# Mutating a nanobody against a DUF4286 family protein

The target was a DUF4286 family protein from Pseudomonadota.

Target sequence: MSVAPHLLVVAVQVDPAVEKDWNDWYDKVHLPDIAGCPGFLSGARYQSVDEKGERHYLTVYELSNPDALKTSEFAKLRGWGPFVGKVTYTSRCYSRLTGEKAGS

Starting nanobody, numbered sequentially along the chain: QVQLVESGGGLVQAGGSLRLSCAASGYTGSFYSEGWFRQAPGKEREGVAAMYTGYGFTLYADSVKGRFTISRDKGKNTVYLQMDSLKPEDTATYYCAAISRRKIPQGDYHWGQGTQVTVSS

Modelled complex:
Amino acid sequence: MSVAPHLLVVAVQVDPAVEKDWNDWYDKVHLPDIAGCPGFLSGARYQSVDEKGERHYLTVYELSNPDALKTSEFAKLRGWGPFVGKVTYTSRCYSRLTGEKAGS
Amino acid sequence: QVQLVESGGGLVQAGGSLRLSCAASGYTGSFYSEGWFRQAPGKEREGVAAMYTGYGFTLYADSVKGRFTISRDKGKNTVYLQMDSLKPEDTATYYCAAISRRKIPQGDYHWGQGTQVTVSS
């Protein structure tokens, strides 16, 4: 209904050799785990291909409050599991400045 | 205290099959992840197979895909590795490993003692 007050945004590139297994793990294990943490409202994954033909992945988690990132539940589940060392990533929390719903 | 005990290792000719078992005790809940690793002499330990049973996800090393199958028996708290079409390159010590739900940090596994698999040509 409403636009989320905070986001956790994770941008990732992954070693092509494990990309298929990494995507399957992320979709079946990691995304549900993280999105189920207290203070997490939703999670969605996106992809893009840049001008050099390299694939970029983005995960956007909607948060009810920034303290969602400080829970023991999130601390236990964060990270790349069996794919540690196979990803290059950044992670940043954003707070909403303004919000509009499209098509209203 | 979680204890993992492997069995089913041995000597087998190339092309043969073995089934490894890993019995877990000292833990009453479900594991987050269960798997098999192996280490051959002079090589680093490598992951062979893993299962995240509650998520319907399994993962295999490329070298064993189509030949090895990980499974579990809910009633016996036992994880299996069915190894078919064995090759001399599969010769290694095989370790069972598990992560409990109360410990979901990367690299914090409970380990078995290992069982030897030797595949002769």

All structures and binding outcomes here were computed, and none was measured.

## The CDR2 and CDR3 loops

Carrying Gly56→Arg in CDR2, the first candidate was predicted to bind far more weakly than the starting design, which remained the running best. The glycine had only grazed target Lys28, and the mutant could not be placed reliably. The loop may have needed glycine's small size or backbone freedom.

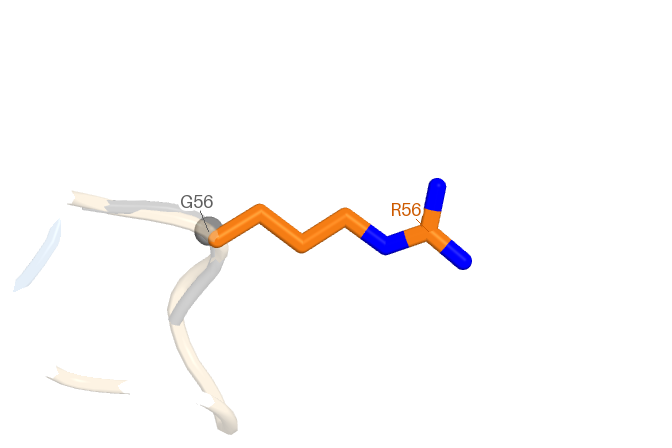
Gly56→Arg is overlaid on the earlier pose, with the old residue gray and the new orange, and with no target residue (blue in other close-ups) near enough to draw. Each close-up shows one of several predicted models, with close polar atoms joined by dashes; the text counts only contacts that most of the models share.

In the Tyr55→Arg and Phe57→Gln variant, the modelled hold on the target was weaker, and both mutations were dropped. Arg55 formed a salt bridge with target Asp33 and a hydrogen bond to the backbone of target Pro32. However, Phe57 had covered target Asp24, Trp25, Lys28 and Val29, whereas Gln57 reached only Val29 in a shifted pose. Lost aromatic packing may have outweighed the polar gains.

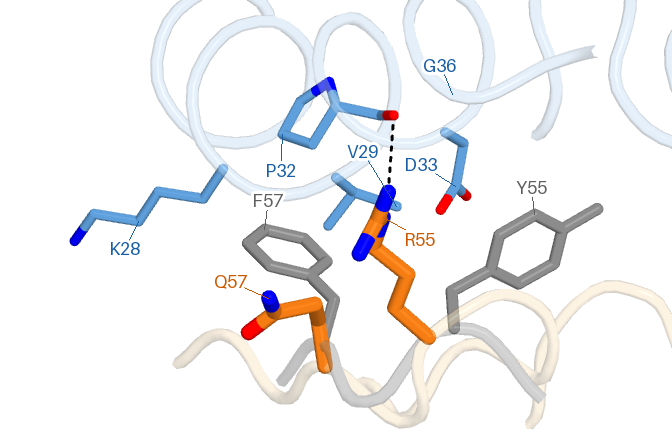
Tyr55→Arg and Phe57→Gln appear near target Lys28, Val29, Pro32 and Asp33, with the old binder overlaid on the new pose.

Gln106→Leu in CDR3, compared with the running best, produced much looser predicted binding. The glutamine had rested against target Gly81 and Val84, while leucine left the binding mode uncertain. A polar amide may have suited this loop, with its backbone groups, better than a branched hydrocarbon.

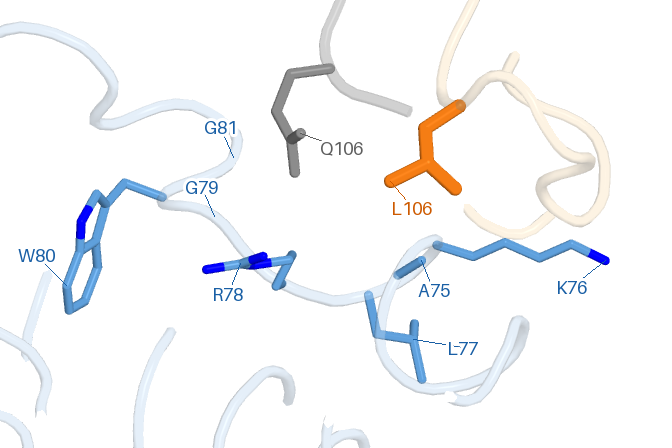
Gln106→Leu is overlaid on the earlier pose beside target Ala75 through Gly81.

Together, Gly54→Lys and Arg101→Tyr seemed to help predicted binding, and this candidate became the running best. Neither original residue had made steady contact. Lys54 now formed a salt bridge with target Asp33, and Tyr101 brushed target Lys76. Binder Tyr55 also gained contact with target Pro32, while binder Leu59 lost target Pro82. The new charge pair was a plausible cause, but neither mutation was tested alone.

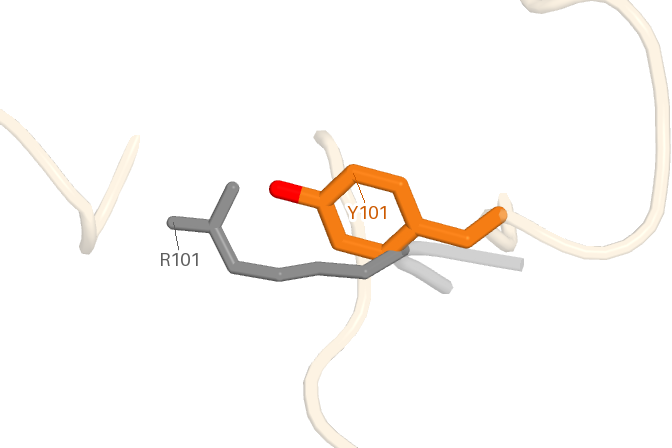
Arg101→Tyr is shown with no target residue close enough to draw.

With Leu59→Gly and Tyr101→Ala, the nanobody was expected to be a far weaker binder than the running best. Leu59 had lain against target Asp21 and Phe83, and Tyr101 had skimmed target Lys76. Trimming both left no dependable pose, perhaps through lost packing, although their effects could not be separated.

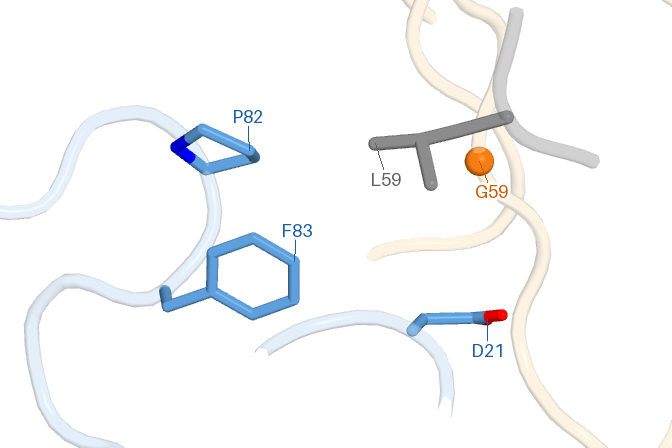
Leu59→Gly is shown with target Asp21, Pro82 and Phe83.

## Around target Asp33

In the Tyr55→Gln variant, the computed grip was much weaker. The tyrosine had spanned target Lys28, Val29, Pro32 and Asp33, hydrogen bonding to both the side chain and backbone of Asp33. Glutamine kept only the Val29 contact and the side-chain bond, which apparently could not make up for those losses.

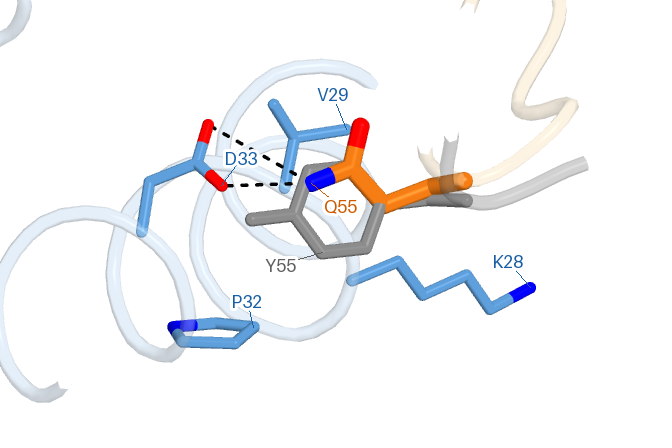
Tyr55→Gln faces target Lys28, Val29, Pro32 and Asp33.

Set against the running best, Tyr55→Asp gave far looser binding in the model. No trustworthy pose emerged. Aspartate was probably too short to cover the helical surface that the ring had occupied, and any role of its charge near target Asp33 remained uncertain.

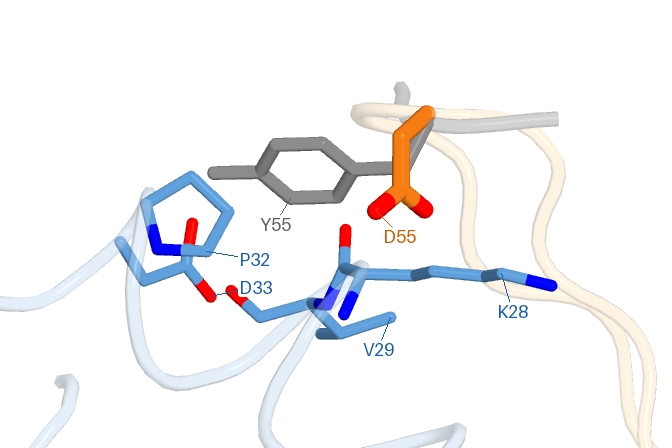
Tyr55→Asp is overlaid on the earlier pose near target Lys28, Val29, Pro32 and Asp33.

Tyr55→Val appeared to hurt predicted binding severely. This candidate also lacked a reliable placement. Valine offered neither tyrosine's reach along the target helix nor its hydroxyl, suggesting that hydrophobicity alone was insufficient.

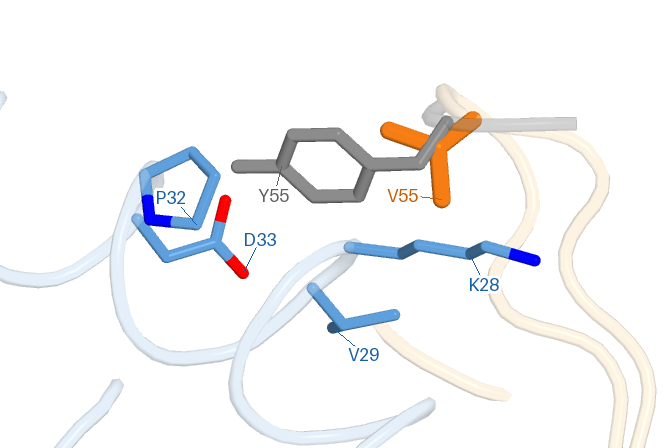
Tyr55→Val is shown beside target Lys28, Val29, Pro32 and Asp33.

Carrying Tyr32→Lys in CDR1, the binder was predicted to be weaker than the running best. The tyrosine had hydrogen bonded to target Asp33 and leaned on target Leu77. Lysine made no salt bridge with Asp33 and merely grazed target Lys76 and Leu77, so a flexible cation seemed a poor substitute for the ring.

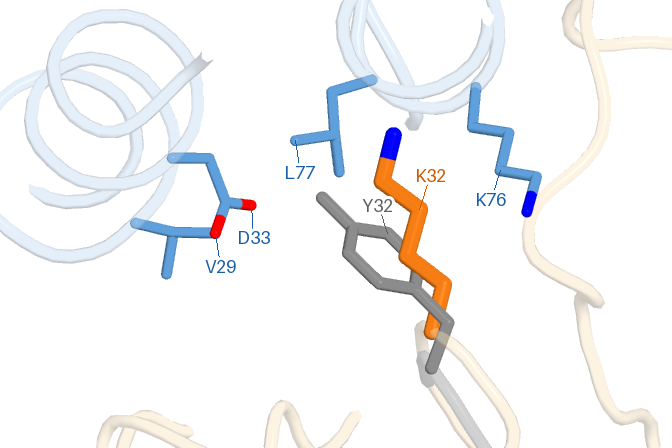
Tyr32→Lys appears among target Val29, Asp33, Lys76 and Leu77.

## CDR3 and the CDR2 flank

In the Leu59→Asn and Tyr101→Asp variant, the modelled hold was far weaker, and the running best stood. No credible pose remained to replace the contacts of Leu59 with target Asp21 and Phe83, or of Tyr101 with target Lys76. As with the earlier mutations at this pair, the loss of bulky side chains may have mattered.

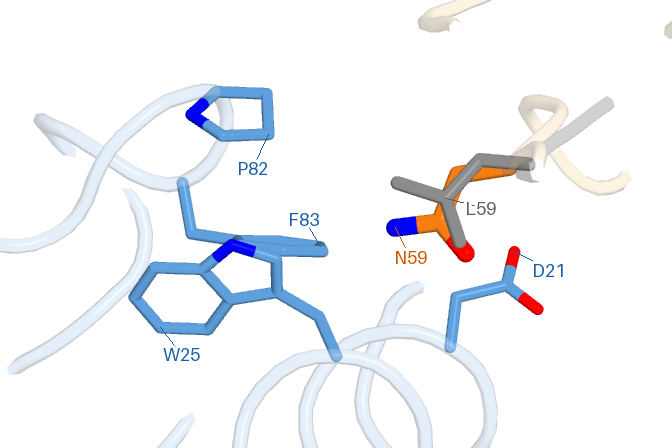
Leu59→Asn is shown with target Asp21, Trp25, Pro82 and Phe83.

Arg102→Asn produced much tighter predicted binding than the running best, and it joined Lys54 and Tyr101 in subsequent candidates. Neither arginine nor asparagine touched the target steadily, but the pose shifted. Binder Tyr32 exchanged target Asp33 and Leu77 for a hydrogen bond to target Trp25 and contact with Val29. Binder Leu59 lost target Phe83, and binder Lys65 approached the similarly charged target Lys20. The benefit was presumably indirect, perhaps arising from the shape of CDR3.

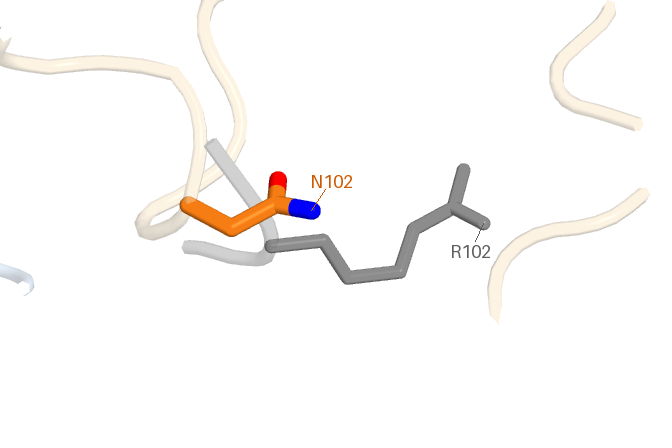
Arg102→Asn is shown with the old binder overlaid on the new pose and no target residue in drawing range.

Tyr109→Trp seemed to impair computed binding and was discarded. The tyrosine had sat against target Pro82, whereas tryptophan found no steady partner. The pose moved, returning binder Tyr32 to its former contacts and costing binder Tyr55 its bond to the backbone of target Asp33. The larger ring may have fitted poorly beside the proline.

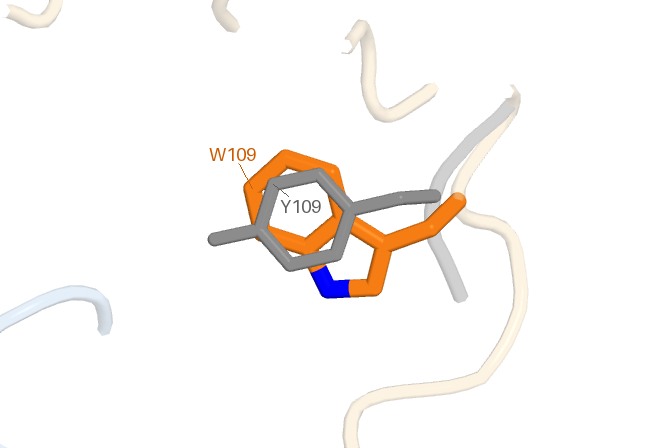
Tyr109→Trp is shown with the old binder overlaid on the new pose and no target residue nearby.

Bearing Ser100→Asn and Lys103→Asp, the nanobody was expected to bind far more weakly than the running best. Neither position contacted the target steadily before or after, although binder Tyr101 lost target Leu77. The mutations, one a charge reversal, may have disturbed CDR3, but the contacts did not explain so large a drop.

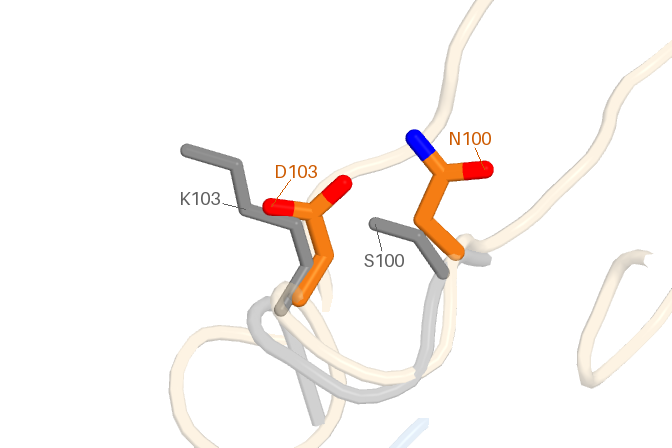
Ser100→Asn and Lys103→Asp appear with no target residue close enough to draw.

## The target's helices and adjoining loop

In the Tyr52→Leu and Ile99→Phe variant, the predicted hold was much weaker. Tyr52 had nestled against target Trp25 and Val29, and Ile99 against target Pro82. The mutant had no convincing pose. Removing one ring may have left a gap, or adding the other may have caused crowding.

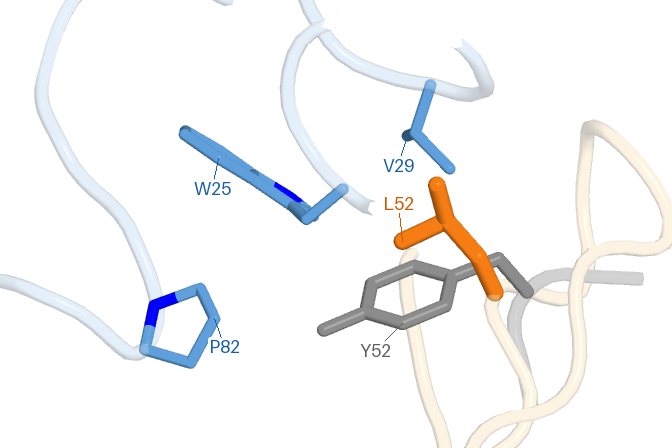
Tyr52→Leu is overlaid on the earlier pose near target Trp25, Val29 and Pro82.

Relative to the running best, Tyr55→Trp gave far looser computed binding. Tyrosine had contacted target Val29 and Pro32 while hydrogen bonding to Asp33, but the tryptophan candidate could not be positioned with confidence. Aromatic character alone was apparently insufficient, since the indole was bulkier and lacked the hydroxyl.

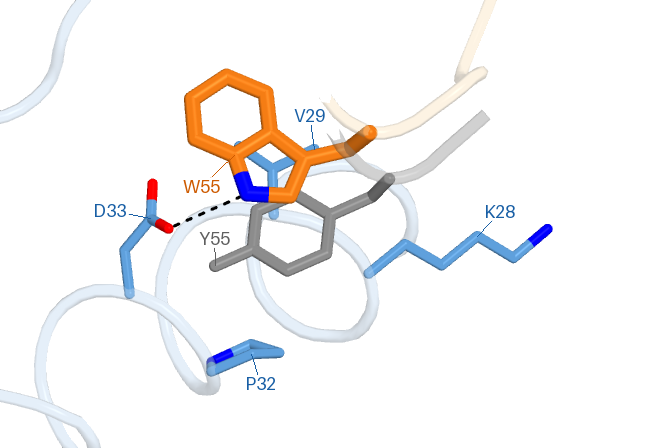
Tyr55→Trp is shown against target Lys28, Val29, Pro32 and Asp33.

Ser100→Asn with Ile104→Val appeared to hurt binding in the model. Position 100 again made no steady contact. Ile104 had touched target Leu77 and shared a backbone hydrogen bond with target Gly81, and valine kept neither as the pose shifted. Isoleucine's shape may have seated the loop, though Asn100 could also have contributed to the loss.

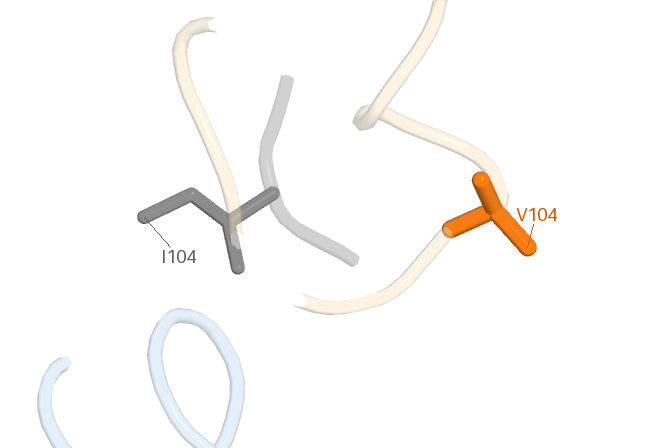
Ile104→Val is shown with the old binder overlaid on the new pose and no target residue within range.

Carrying Tyr101→Trp and Ile104→Leu, the binder was predicted to be weaker than the running best. Both original residues had met target Leu77. In the shifted pose, Trp101 met target Lys76 instead, and Leu104 met target Gly79 without the backbone bond to Gly81. Binder Tyr32 also lost target Trp25 and Val29. This again suggested a need for particular shapes near Leu77, without isolating either mutation.

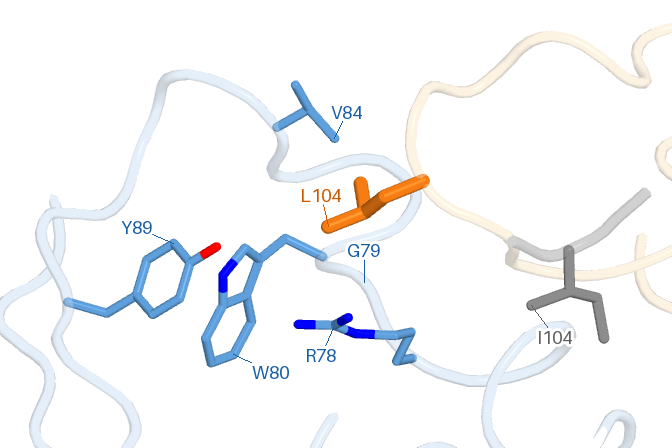
Ile104→Leu appears near target Arg78, Gly79, Trp80, Val84 and Tyr89, with the old binder overlaid on the new pose.

In the Tyr55→Glu and Pro105→Ala variant, the modelled hold was essentially unchanged, so the running best was retained. Glu55 kept contact with target Val29 and Asp33, but lost the hydrogen bonds and placed a negative charge beside Asp33. Pro105 had pressed against target Arg78, whereas alanine lightly touched Arg78, Gly79 and Val84. Binder Ile104 gained target Gly79, and binder Phe57 lost target Trp25. These contacts did not explain the tolerance, and possible compensation by Ala105 went untested.

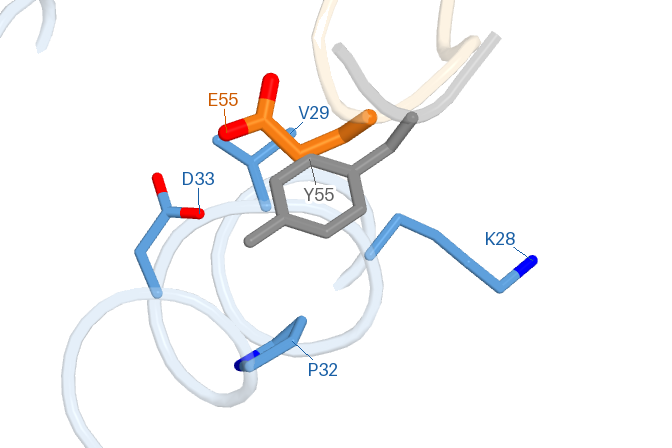
Tyr55→Glu is shown beside target Lys28, Val29, Pro32 and Asp33.

Tyr32→Trp and Phe57→Trp, compared with the running best, produced much looser predicted binding. Both original rings had engaged target Trp25 and Val29, and their replacement left no reliable pose. Enlarging both may have overcrowded that shared patch.

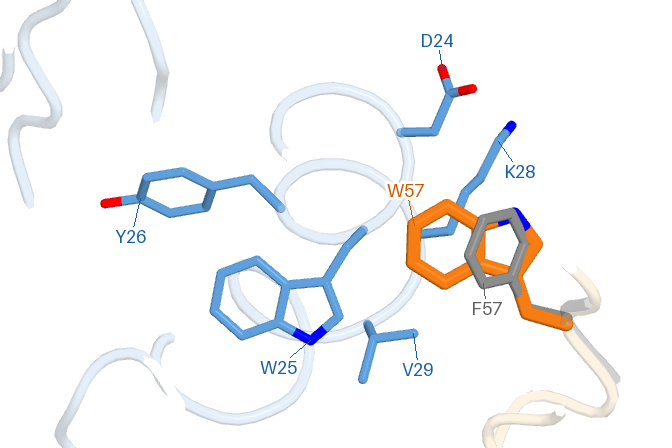
Phe57→Trp is overlaid on the earlier pose near target Asp24, Trp25, Tyr26, Lys28 and Val29.

## The whole interface

The best design overall carried Gly54→Lys, Arg101→Tyr and Arg102→Asn, and was predicted to bind far better than the start, with a confidently modelled interface.

Final sequence: QVQLVESGGGLVQAGGSLRLSCAASGYTGSFYSEGWFRQAPGKEREGVAAMYTKYGFTLYADSVKGRFTISRDKGKNTVYLQMDSLKPEDTATYYCAAISYNKIPQGDYHWGQGTQVTVSS

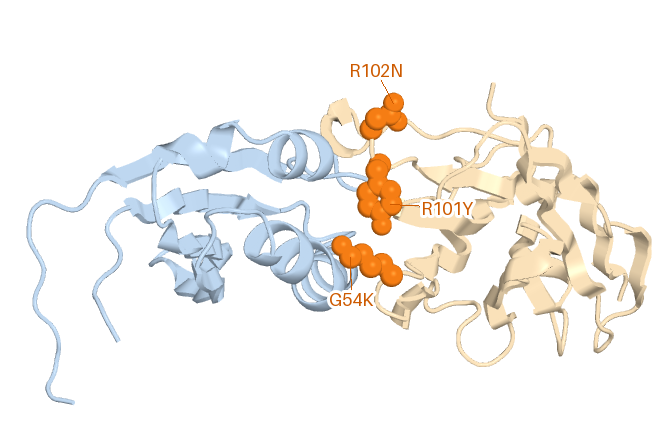
The final complex shows the target in pale blue, the binder in pale orange and the mutated side chains as orange spheres.

Against the target's helical surface from Asp24 to Asp33, the predictions favored the binder's aromatic cluster of Tyr32, Tyr52, Tyr55 and Phe57. The evidence was clearest for Tyr55, which combined packing with hydrogen bonds and outperformed every replacement made alone. Beside it, Lys54 supplied a positive partner for target Asp33, although its benefit was seen only together with Tyr101.

Along target Leu77 to Pro82, the favored design used rings and aliphatic side chains. Binder Tyr101 and Ile104 met Leu77, binder Ile99 and Tyr109 met Pro82, and the Ile104 backbone bonded to target Gly81. The predictions also preferred binder Gly56, Gln106 and Asn102, the last without any steady contact.

The changes to avoid, by these predictions, were tryptophan in place of the existing rings, shrinking binder Leu59 and Tyr101 together, and swapping Ile104 for similar hydrophobic residues, though several of these were tested only in pairs.